# A nanobody against a Bacteroides polyvalent protein-associated domain

The surface covered by the binder is mostly helical, with loops along its borders, and mixes charged, polar and nonpolar side chains. It belongs to a large polyvalent protein-associated domain-containing protein from Bacteroides, and the sequence used here may be one domain of that protein. The binder is a 118-residue nanobody (VHH), numbered sequentially along its chain and not by an antibody scheme.

Target sequence: MNKMTKNNIAMINREPGFRYRLLSRLQSDCDYYLGNGNRCKKHLWAGDEQEQINLMIELHNSFGPDKKPEWLTMDEILEYRNKMVATT

Starting nanobody: QVKLEESGGGLVQAGGSLRLSCAASGSLSSDDDLGWFRQAPGKEREFVADIRLDTGPTYYADSVKGRFTIYRDNYKNTVYLQMNSLKPEDTAVYYCNAFQKEGVALYWGQGTQVTVSS

Predicted structure:
Amino acid sequence: MNKMTKNNIAMINREPGFRYRLLSRLQSDCDYYLGNGNRCKKHLWAGDEQEQINLMIELHNSFGPDKKPEWLTMDEILEYRNKMVATT
Amino acid sequence: QVKLEESGGGLVQAGGSLRLSCAASGSLSSDDDLGWFRQAPGKEREFVADIRLDTGPTYYADSVKGRFTIYRDNYKNTVYLQMNSLKPEDTAVYYCNAFQKEGVALYWGQGTQVTVSS
Repeated sequence: MNKMTKNNIAMINREPGFRYRLLSRLQSDCDYYLGNGNRCKKHLWAGDEQEQINLMIELHNSFGPDKKPEWLTMDEILEYRNKMVATT
Repeated sequence: QVKLEESGGGLVQAGGSLRLSCAASGSLSSDDDLGWFRQAPGKEREFVADIRLDTGPTYYADSVKGRFTIYRDNYKNTVYLQMNSLKPEDTAVYYCNAFQKEGVALYWGQGTQVTVSS
């Protein structure tokens, strides 16, 4: 991520429990968006597909290698990006 | 403010079932979440399940998918975690959690112990 917003900086500086919880919410919003949410971006935490993915990447990167959530990999986040942001 | 009170923990044999309850009091909106995390001794607190309060989308950690079900009672402002096919690996303190989008506020309960014996 080349440019980080003030909001994202605030989020990644929160305590680990908060960051895990926010990341789990961001993922669940993506699953809903791609499934029964019918690609409605208003259901996304960030309200925007690219901003949603950017925050997920930044949160995931904020954890050291041995502290990454076991339930979400960077590859999975990038797959969400492929499905959500690459629209024509 | 949101206050959370868990109940329903206990000792159960492997293969057994348990239902946890979380009573929420205070101001929650439809864009907020209720959910469950757990923490085993010496480990980080890990996500288990959540439910979004609007239309009720539910989400589960892979380790509990198919075994645990989260659901709510709109009339009681209560969230439940039905835990089936319990394994010793499920032994942990289970924490109810409220994630309030407005103001980006996170609330935790005190936790309820779940112990699964082999």

All structures are computed, and every verdict on binding is a prediction from a modelled interface, not a measurement. Each step makes one or two replacements in the best design so far and is compared with that design. The starting nanobody has no reliable modelled placement on the target.

## The three CDR loops

Step 1 makes N97F and F99Y in CDR3. The predicted annotation for the pair is affinity-reducing. The first replacement trades a small amide for an aromatic ring, and the second adds a hydroxyl to an existing ring. Neither design docks reliably, so contacts cannot explain the decline, and the starting sequence stays.

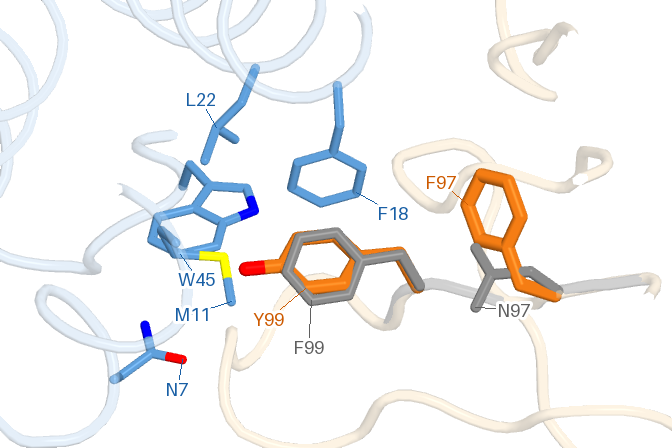
F99Y and N97F near target M11, F18, L22 and W45, with the old binder laid onto the new pose, old side chains in gray, new ones in orange and target residues in blue. These views use one predicted model apiece and draw its polar contacts as dashes; the text follows the consensus of the predictions, so the two can differ.

Step 2 makes D33F in CDR1 and D54N in CDR2. On the modelled evidence, this is a loss for binding. Both replacements remove a negative charge, but the placement is still too uncertain to say whether either charge had a partner. The pair is discarded.

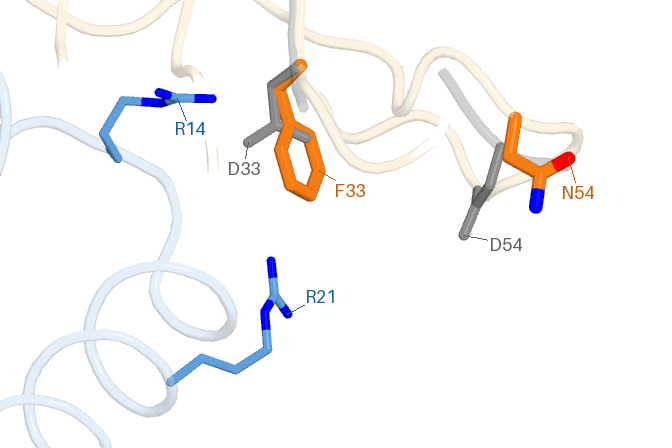
D33F and D54N with target R14 and R21, the old binder laid onto the new pose.

Step 3 combines N97Y and K101V in CDR3. The variant is dropped, as it is predicted to bind the target worse. Two polar side chains become more hydrophobic without producing a dependable complex, and the effect cannot be assigned to either one.

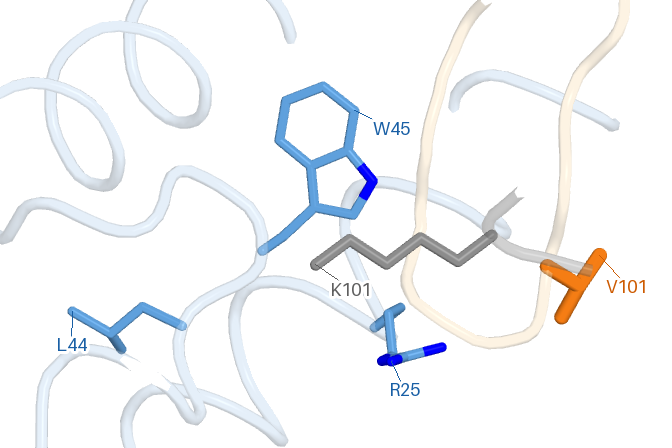
K101V with target R25, L44 and W45.

Step 4 makes D31E in the binder's CDR1. With this replacement, the nanobody is expected to bind about as strongly as before. The acid gains one methylene and keeps its charge, while the binding geometry remains unresolved. Aspartate is retained.

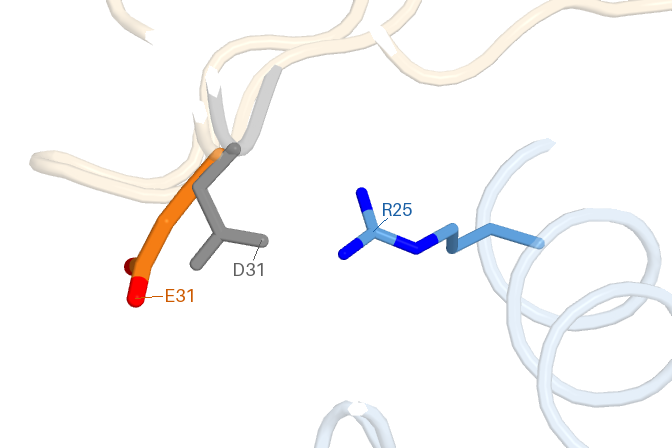
Binder D31E with target R25.

Step 5 makes R52T and Y59A in CDR2. Modelling suggests that the binder loses affinity for the target. A long basic side chain and an aromatic ring both give way to small groups, though no trustworthy contacts are available to show which matters. Neither replacement is kept.

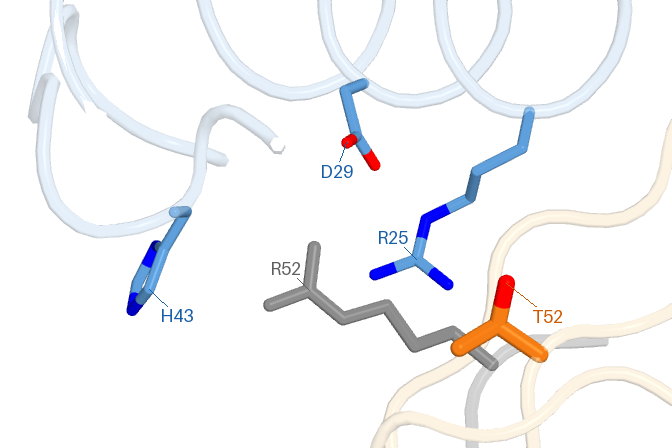
R52T with target R25, D29 and H43.

Step 6 makes T55S in CDR2. Judged against the best design so far, the variant's predicted hold is neither firmer nor looser. Serine keeps the hydroxyl and gives up a methyl group, and the nanobody still finds no settled position. The starting sequence remains the reference.

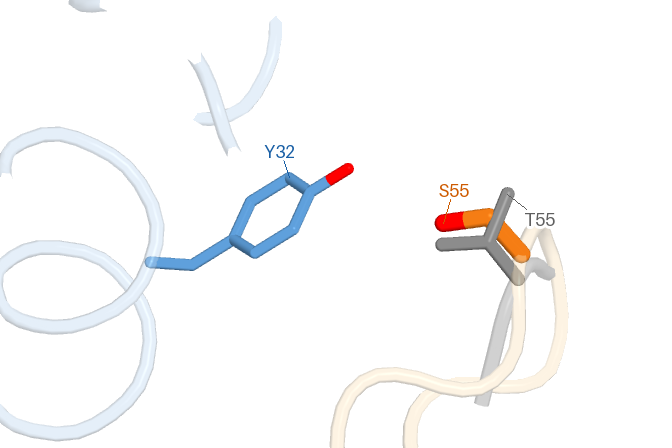
T55S with target Y32.

## CDR3 and CDR2

Step 7 makes V104L in CDR3. Its predicted annotation is affinity-enhancing. Whereas the valine design has no dependable placement, L104 sits against target M11, F18 and W45, and its backbone forms a hydrogen bond to target R14. Leucine reaches one carbon farther than valine, which plausibly lets it engage this nonpolar cluster. V104L is carried forward.

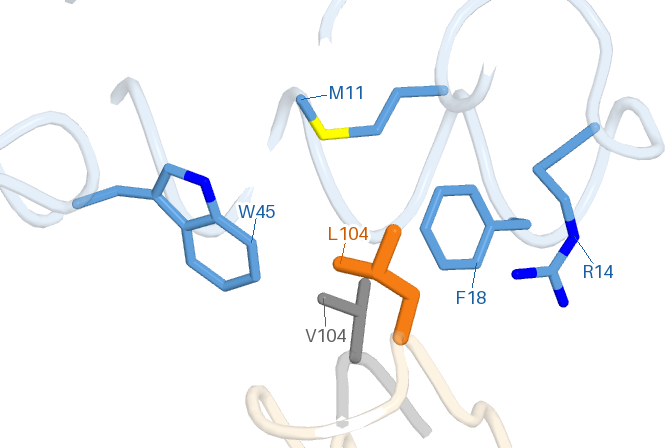
V104L with target M11, R14, F18 and W45.

Step 8 makes F99Y in CDR3, this time alone. By the prediction, it is a large loss for binding. Binder F99 lies among target F18, R21, L22, R25 and W45, and with tyrosine the complex can no longer be placed reliably. Because the only difference is a hydroxyl, the likely reading is that this site has no room for it or cannot satisfy a buried polar group. The variant is set aside.

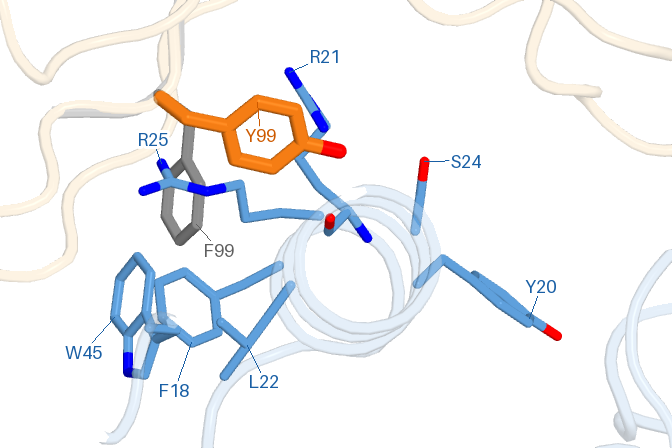
F99Y among target F18, R21, L22, R25 and W45, with the variant laid onto the earlier design's pose.

Step 9 combines P57Y in CDR2 with F99L in CDR3. This variant is a keeper, predicted to bind the target better. L99 touches the same target residues as the phenylalanine did, so an aromatic ring appears unnecessary there. Y57 rests against target Y32, as the proline did, and binder T55 now joins that contact. A better fit at position 99 and a broader surface against Y32 are both possible causes. The step does not separate them, and both replacements are carried forward.

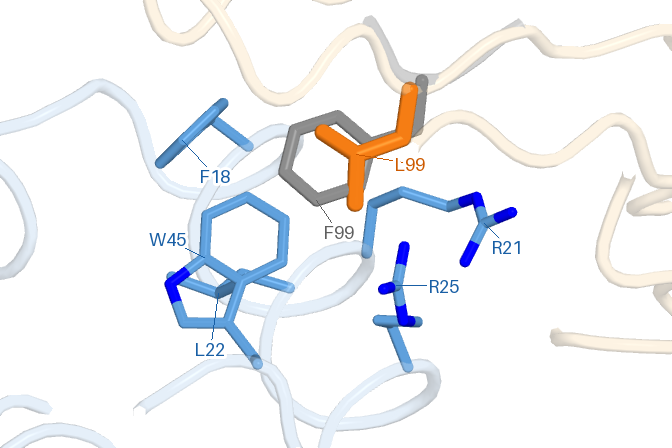
F99L with target F18, R21, L22, R25 and W45.

Step 10 makes T55Q and Y59H in CDR2. So modified, the binder is expected to hold the target about as strongly as before. T55 contacts target Y32 and H43, whereas Q55 keeps only H43. Binder Y59 lies over target Q27, S28 and D31, with hydrogen bonds to Q27 and D31. H59 covers the same residues but keeps only the bond to D31. Histidine offers both a ring and polar atoms, which may explain the tolerance. The pair is not adopted.

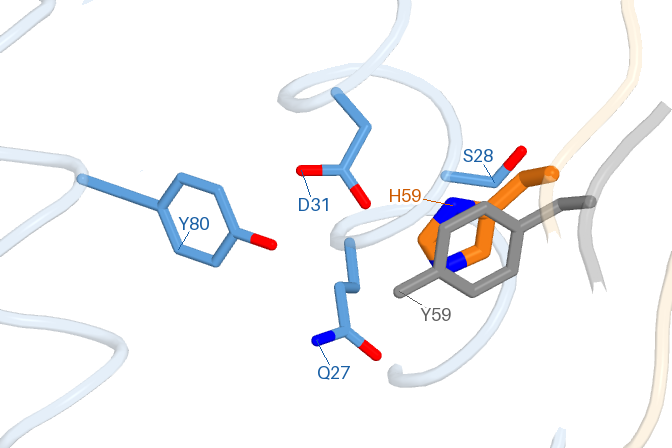
Y59H with target Q27, S28, D31 and Y80.

Step 11 makes T55Y in CDR2 and L99Y in CDR3. Modelling suggests a large loss of affinity. Before the change, T55 meets target Y32 and H43, and L99 occupies the site between target F18, L22 and W45 and the arginines R21 and R25. Afterwards no reliable complex remains. Tyrosine at 99 is the likelier cause, given its effect alone in step 8, although T55Y may contribute. Both replacements are rejected.

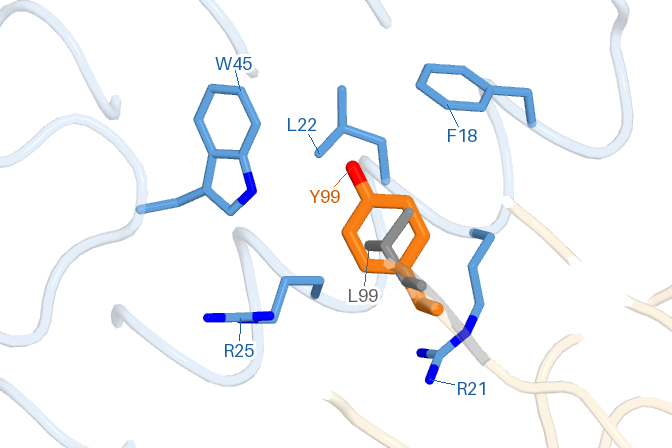
L99Y with target F18, R21, L22, R25 and W45.

## Around binder positions 59 and 106

Step 12 makes D31Y in the binder's CDR1 and L106Y in CDR3. Relative to the best design so far, the predicted hold is looser. L106 touches target F18 and R21. Y106 keeps these, extends to E15 and G17, and forms hydrogen bonds to E15 and the backbone of F18. Binder D33 also gains contact with target R25, and binder R52 with target H43.

Against these gains, the backbone hydrogen bond from binder position 31 to target R25 disappears, and Y31 finds no lasting partner. Binder D33 loses its salt bridge to target R21, while L99 and L104 lose contact with target L22 and W45, respectively. The new contacts seem to come at the expense of more central ones, but either tyrosine could be responsible. Neither is kept.

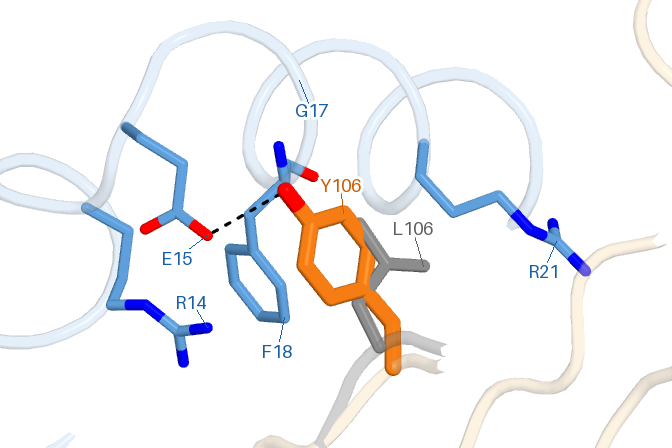
L106Y with target R14, E15, G17, F18 and R21.

Step 13 makes Y59M in CDR2 and K101R in CDR3. The computed annotation is affinity-reducing. R101 does what the lysine did, lying against target W45 and forming a hydrogen bond to its backbone. M59 still touches target Q27 and S28, but loses the tyrosine's hydrogen bonds to Q27 and D31 along with its packing against D31, which binder Y57 takes up. The contacts point to position 59, where methionine suits a polar patch poorly, though the step does not isolate it. The variant is discarded.

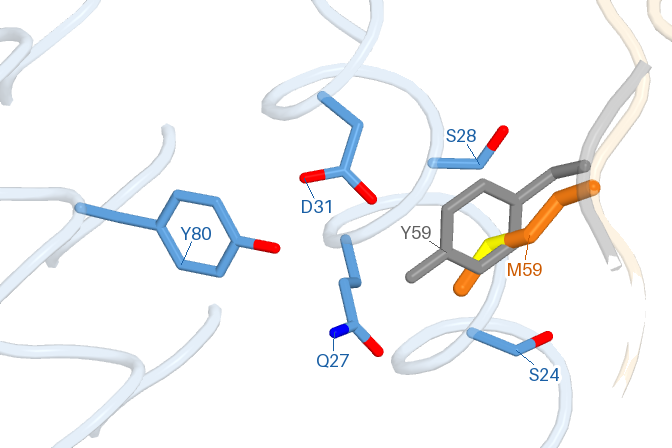
Y59M with target S24, Q27, S28, D31 and Y80.

Step 14 makes Q100E and L106V in CDR3. In the model, this is a large gain for binding. Position 100 has no persistent target contact as either glutamine or glutamate, and V106 touches target F18 and R21 just as leucine did. The differences lie elsewhere. Framework residue F37 of the binder gains contact with target Y20, S24 and W71, while the salt bridge from binder D50 to target R21, the contact of T55 with target H43 and the hydrogen bond from Y59 to target D31 are lost.

The smaller valine may let the framework settle closer, and the added negative charge may complement the target's arginines at a distance. The local contacts establish neither explanation, nor which replacement matters more. Both are carried forward.

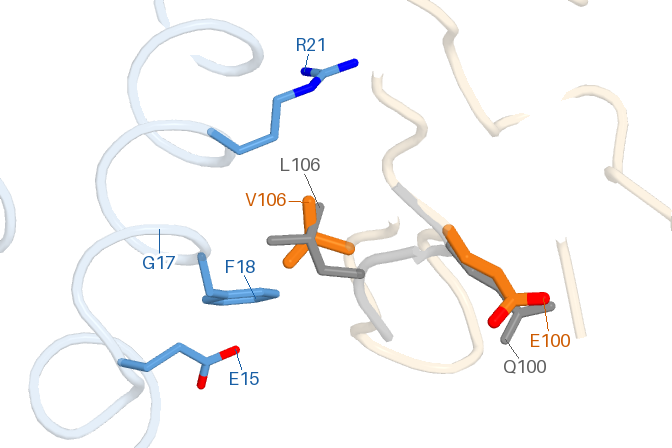
L106V and Q100E with target E15, G17, F18 and R21.

## The CDR1 and CDR2 side of the interface

Step 15 makes G35E in CDR1 and R52V in CDR2. The variant is dropped, with much weaker predicted binding. G35 only grazes target R21. Binder R52 lies against target R25, despite their like charges, forms a salt bridge with target D29 and donates a hydrogen bond to the backbone of H43. The variant has no dependable placement. Valine cannot supply those polar interactions, and glutamate may be too large for the space left by glycine, so either could account for the result.

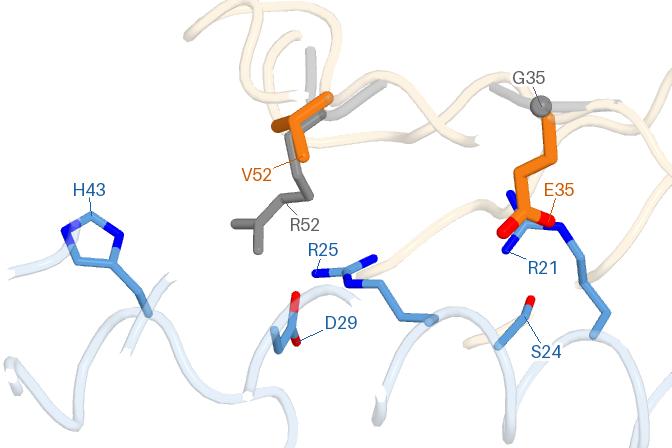
R52V and G35E with target R21, S24, R25, D29 and H43, the variant laid onto the earlier design's pose.

Step 16 makes Y57H and Y59H in CDR2. With both histidines, the nanobody is expected to bind less strongly. Y57 rests on target D31 and Y32 and forms a hydrogen bond to D31. H57 keeps that packing and adds S28, but its hydrogen bond goes to the S28 backbone instead. Y59 forms hydrogen bonds to target Q27 and Y80, whereas H59 bonds to Q27 and D31 and no longer lies against D31.

The shorter rings thus rearrange the polar network and give up the link to Y80. Since Y59H was tolerated alongside T55Q in step 10, the cost may arise at position 57, or from the combination in this later design. Both tyrosines stay.

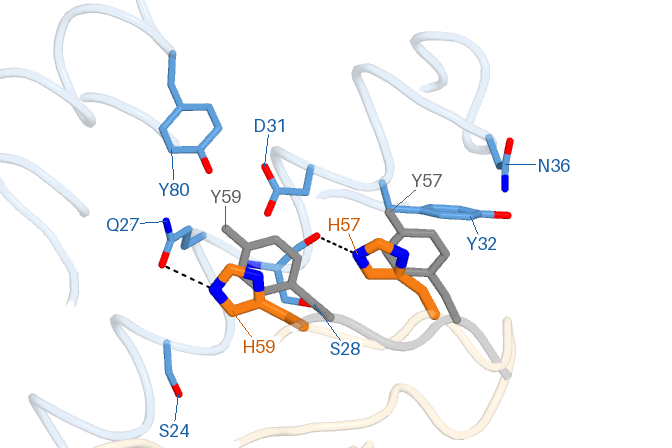
Y57H and Y59H with target S24, Q27, S28, D31, Y32, N36 and Y80.

## The assembled interface

The best design overall is the one from step 14, carrying P57Y, F99L, Q100E, V104L and L106V. Its predicted binding is far better than that of the starting nanobody, and its interface is modelled with confidence.

Final nanobody: QVKLEESGGGLVQAGGSLRLSCAASGSLSSDDDLGWFRQAPGKEREFVADIRLDTGYTYYADSVKGRFTIYRDNYKNTVYLQMNSLKPEDTAVYYCNALEKEGLAVYWGQGTQVTVSS

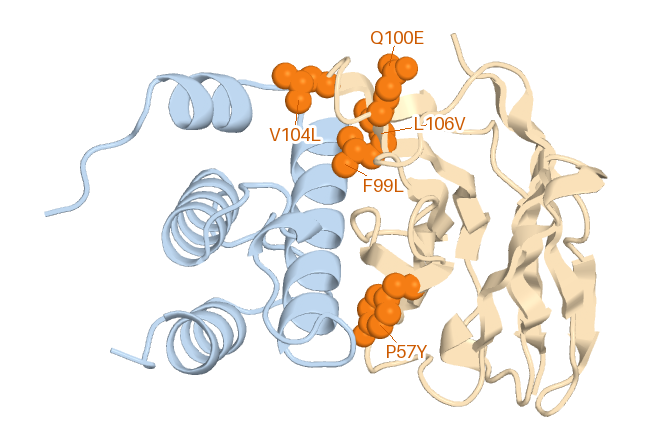
The whole final complex, with the target in pale blue, the binder in pale orange and the side chains that differ from the start as orange spheres.

## What the target surface favors

The predictions favor aliphatic CDR3 side chains against the nonpolar patch formed by target M11, F18, L22 and W45. Leucine at binder position 104 is the only improvement isolated in a single replacement. Leucine at 99 and valine at 106 each arrive with a partner, Y57 and E100, so their individual contributions remain uncertain. Binder K101 adds a hydrogen bond to the backbone of target W45.

Next to this patch, the favored design meets target R21 and R25 with polar groups. Binder D33 forms salt bridges with both, N97 bonds to R21, and the backbone of binder D31 bonds to R25. In CDR2, a long basic side chain at 52 reaches target D29 and H43, and tyrosines at 57 and 59 provide rings and hydrogen bonds for the stretch from target Q27 to Y32 and for Y80. The framework also takes part, although no step varies it: binder F37 and F47 lie against target S24 and W71, W108 against G17 and R21, and E44 pairs with target K67.

The clearest thing to avoid, according to the predictions, is tyrosine at binder position 99. Variants that remove the acid at 33, put an aromatic ring at 97, shorten R52, enlarge G35 or place a nonpolar side chain at 59 also fare worse, though always in paired replacements. The models give no advantage to extra contacts at position 106 when the central interactions with target R21, L22, R25 and W45 are lost alongside them.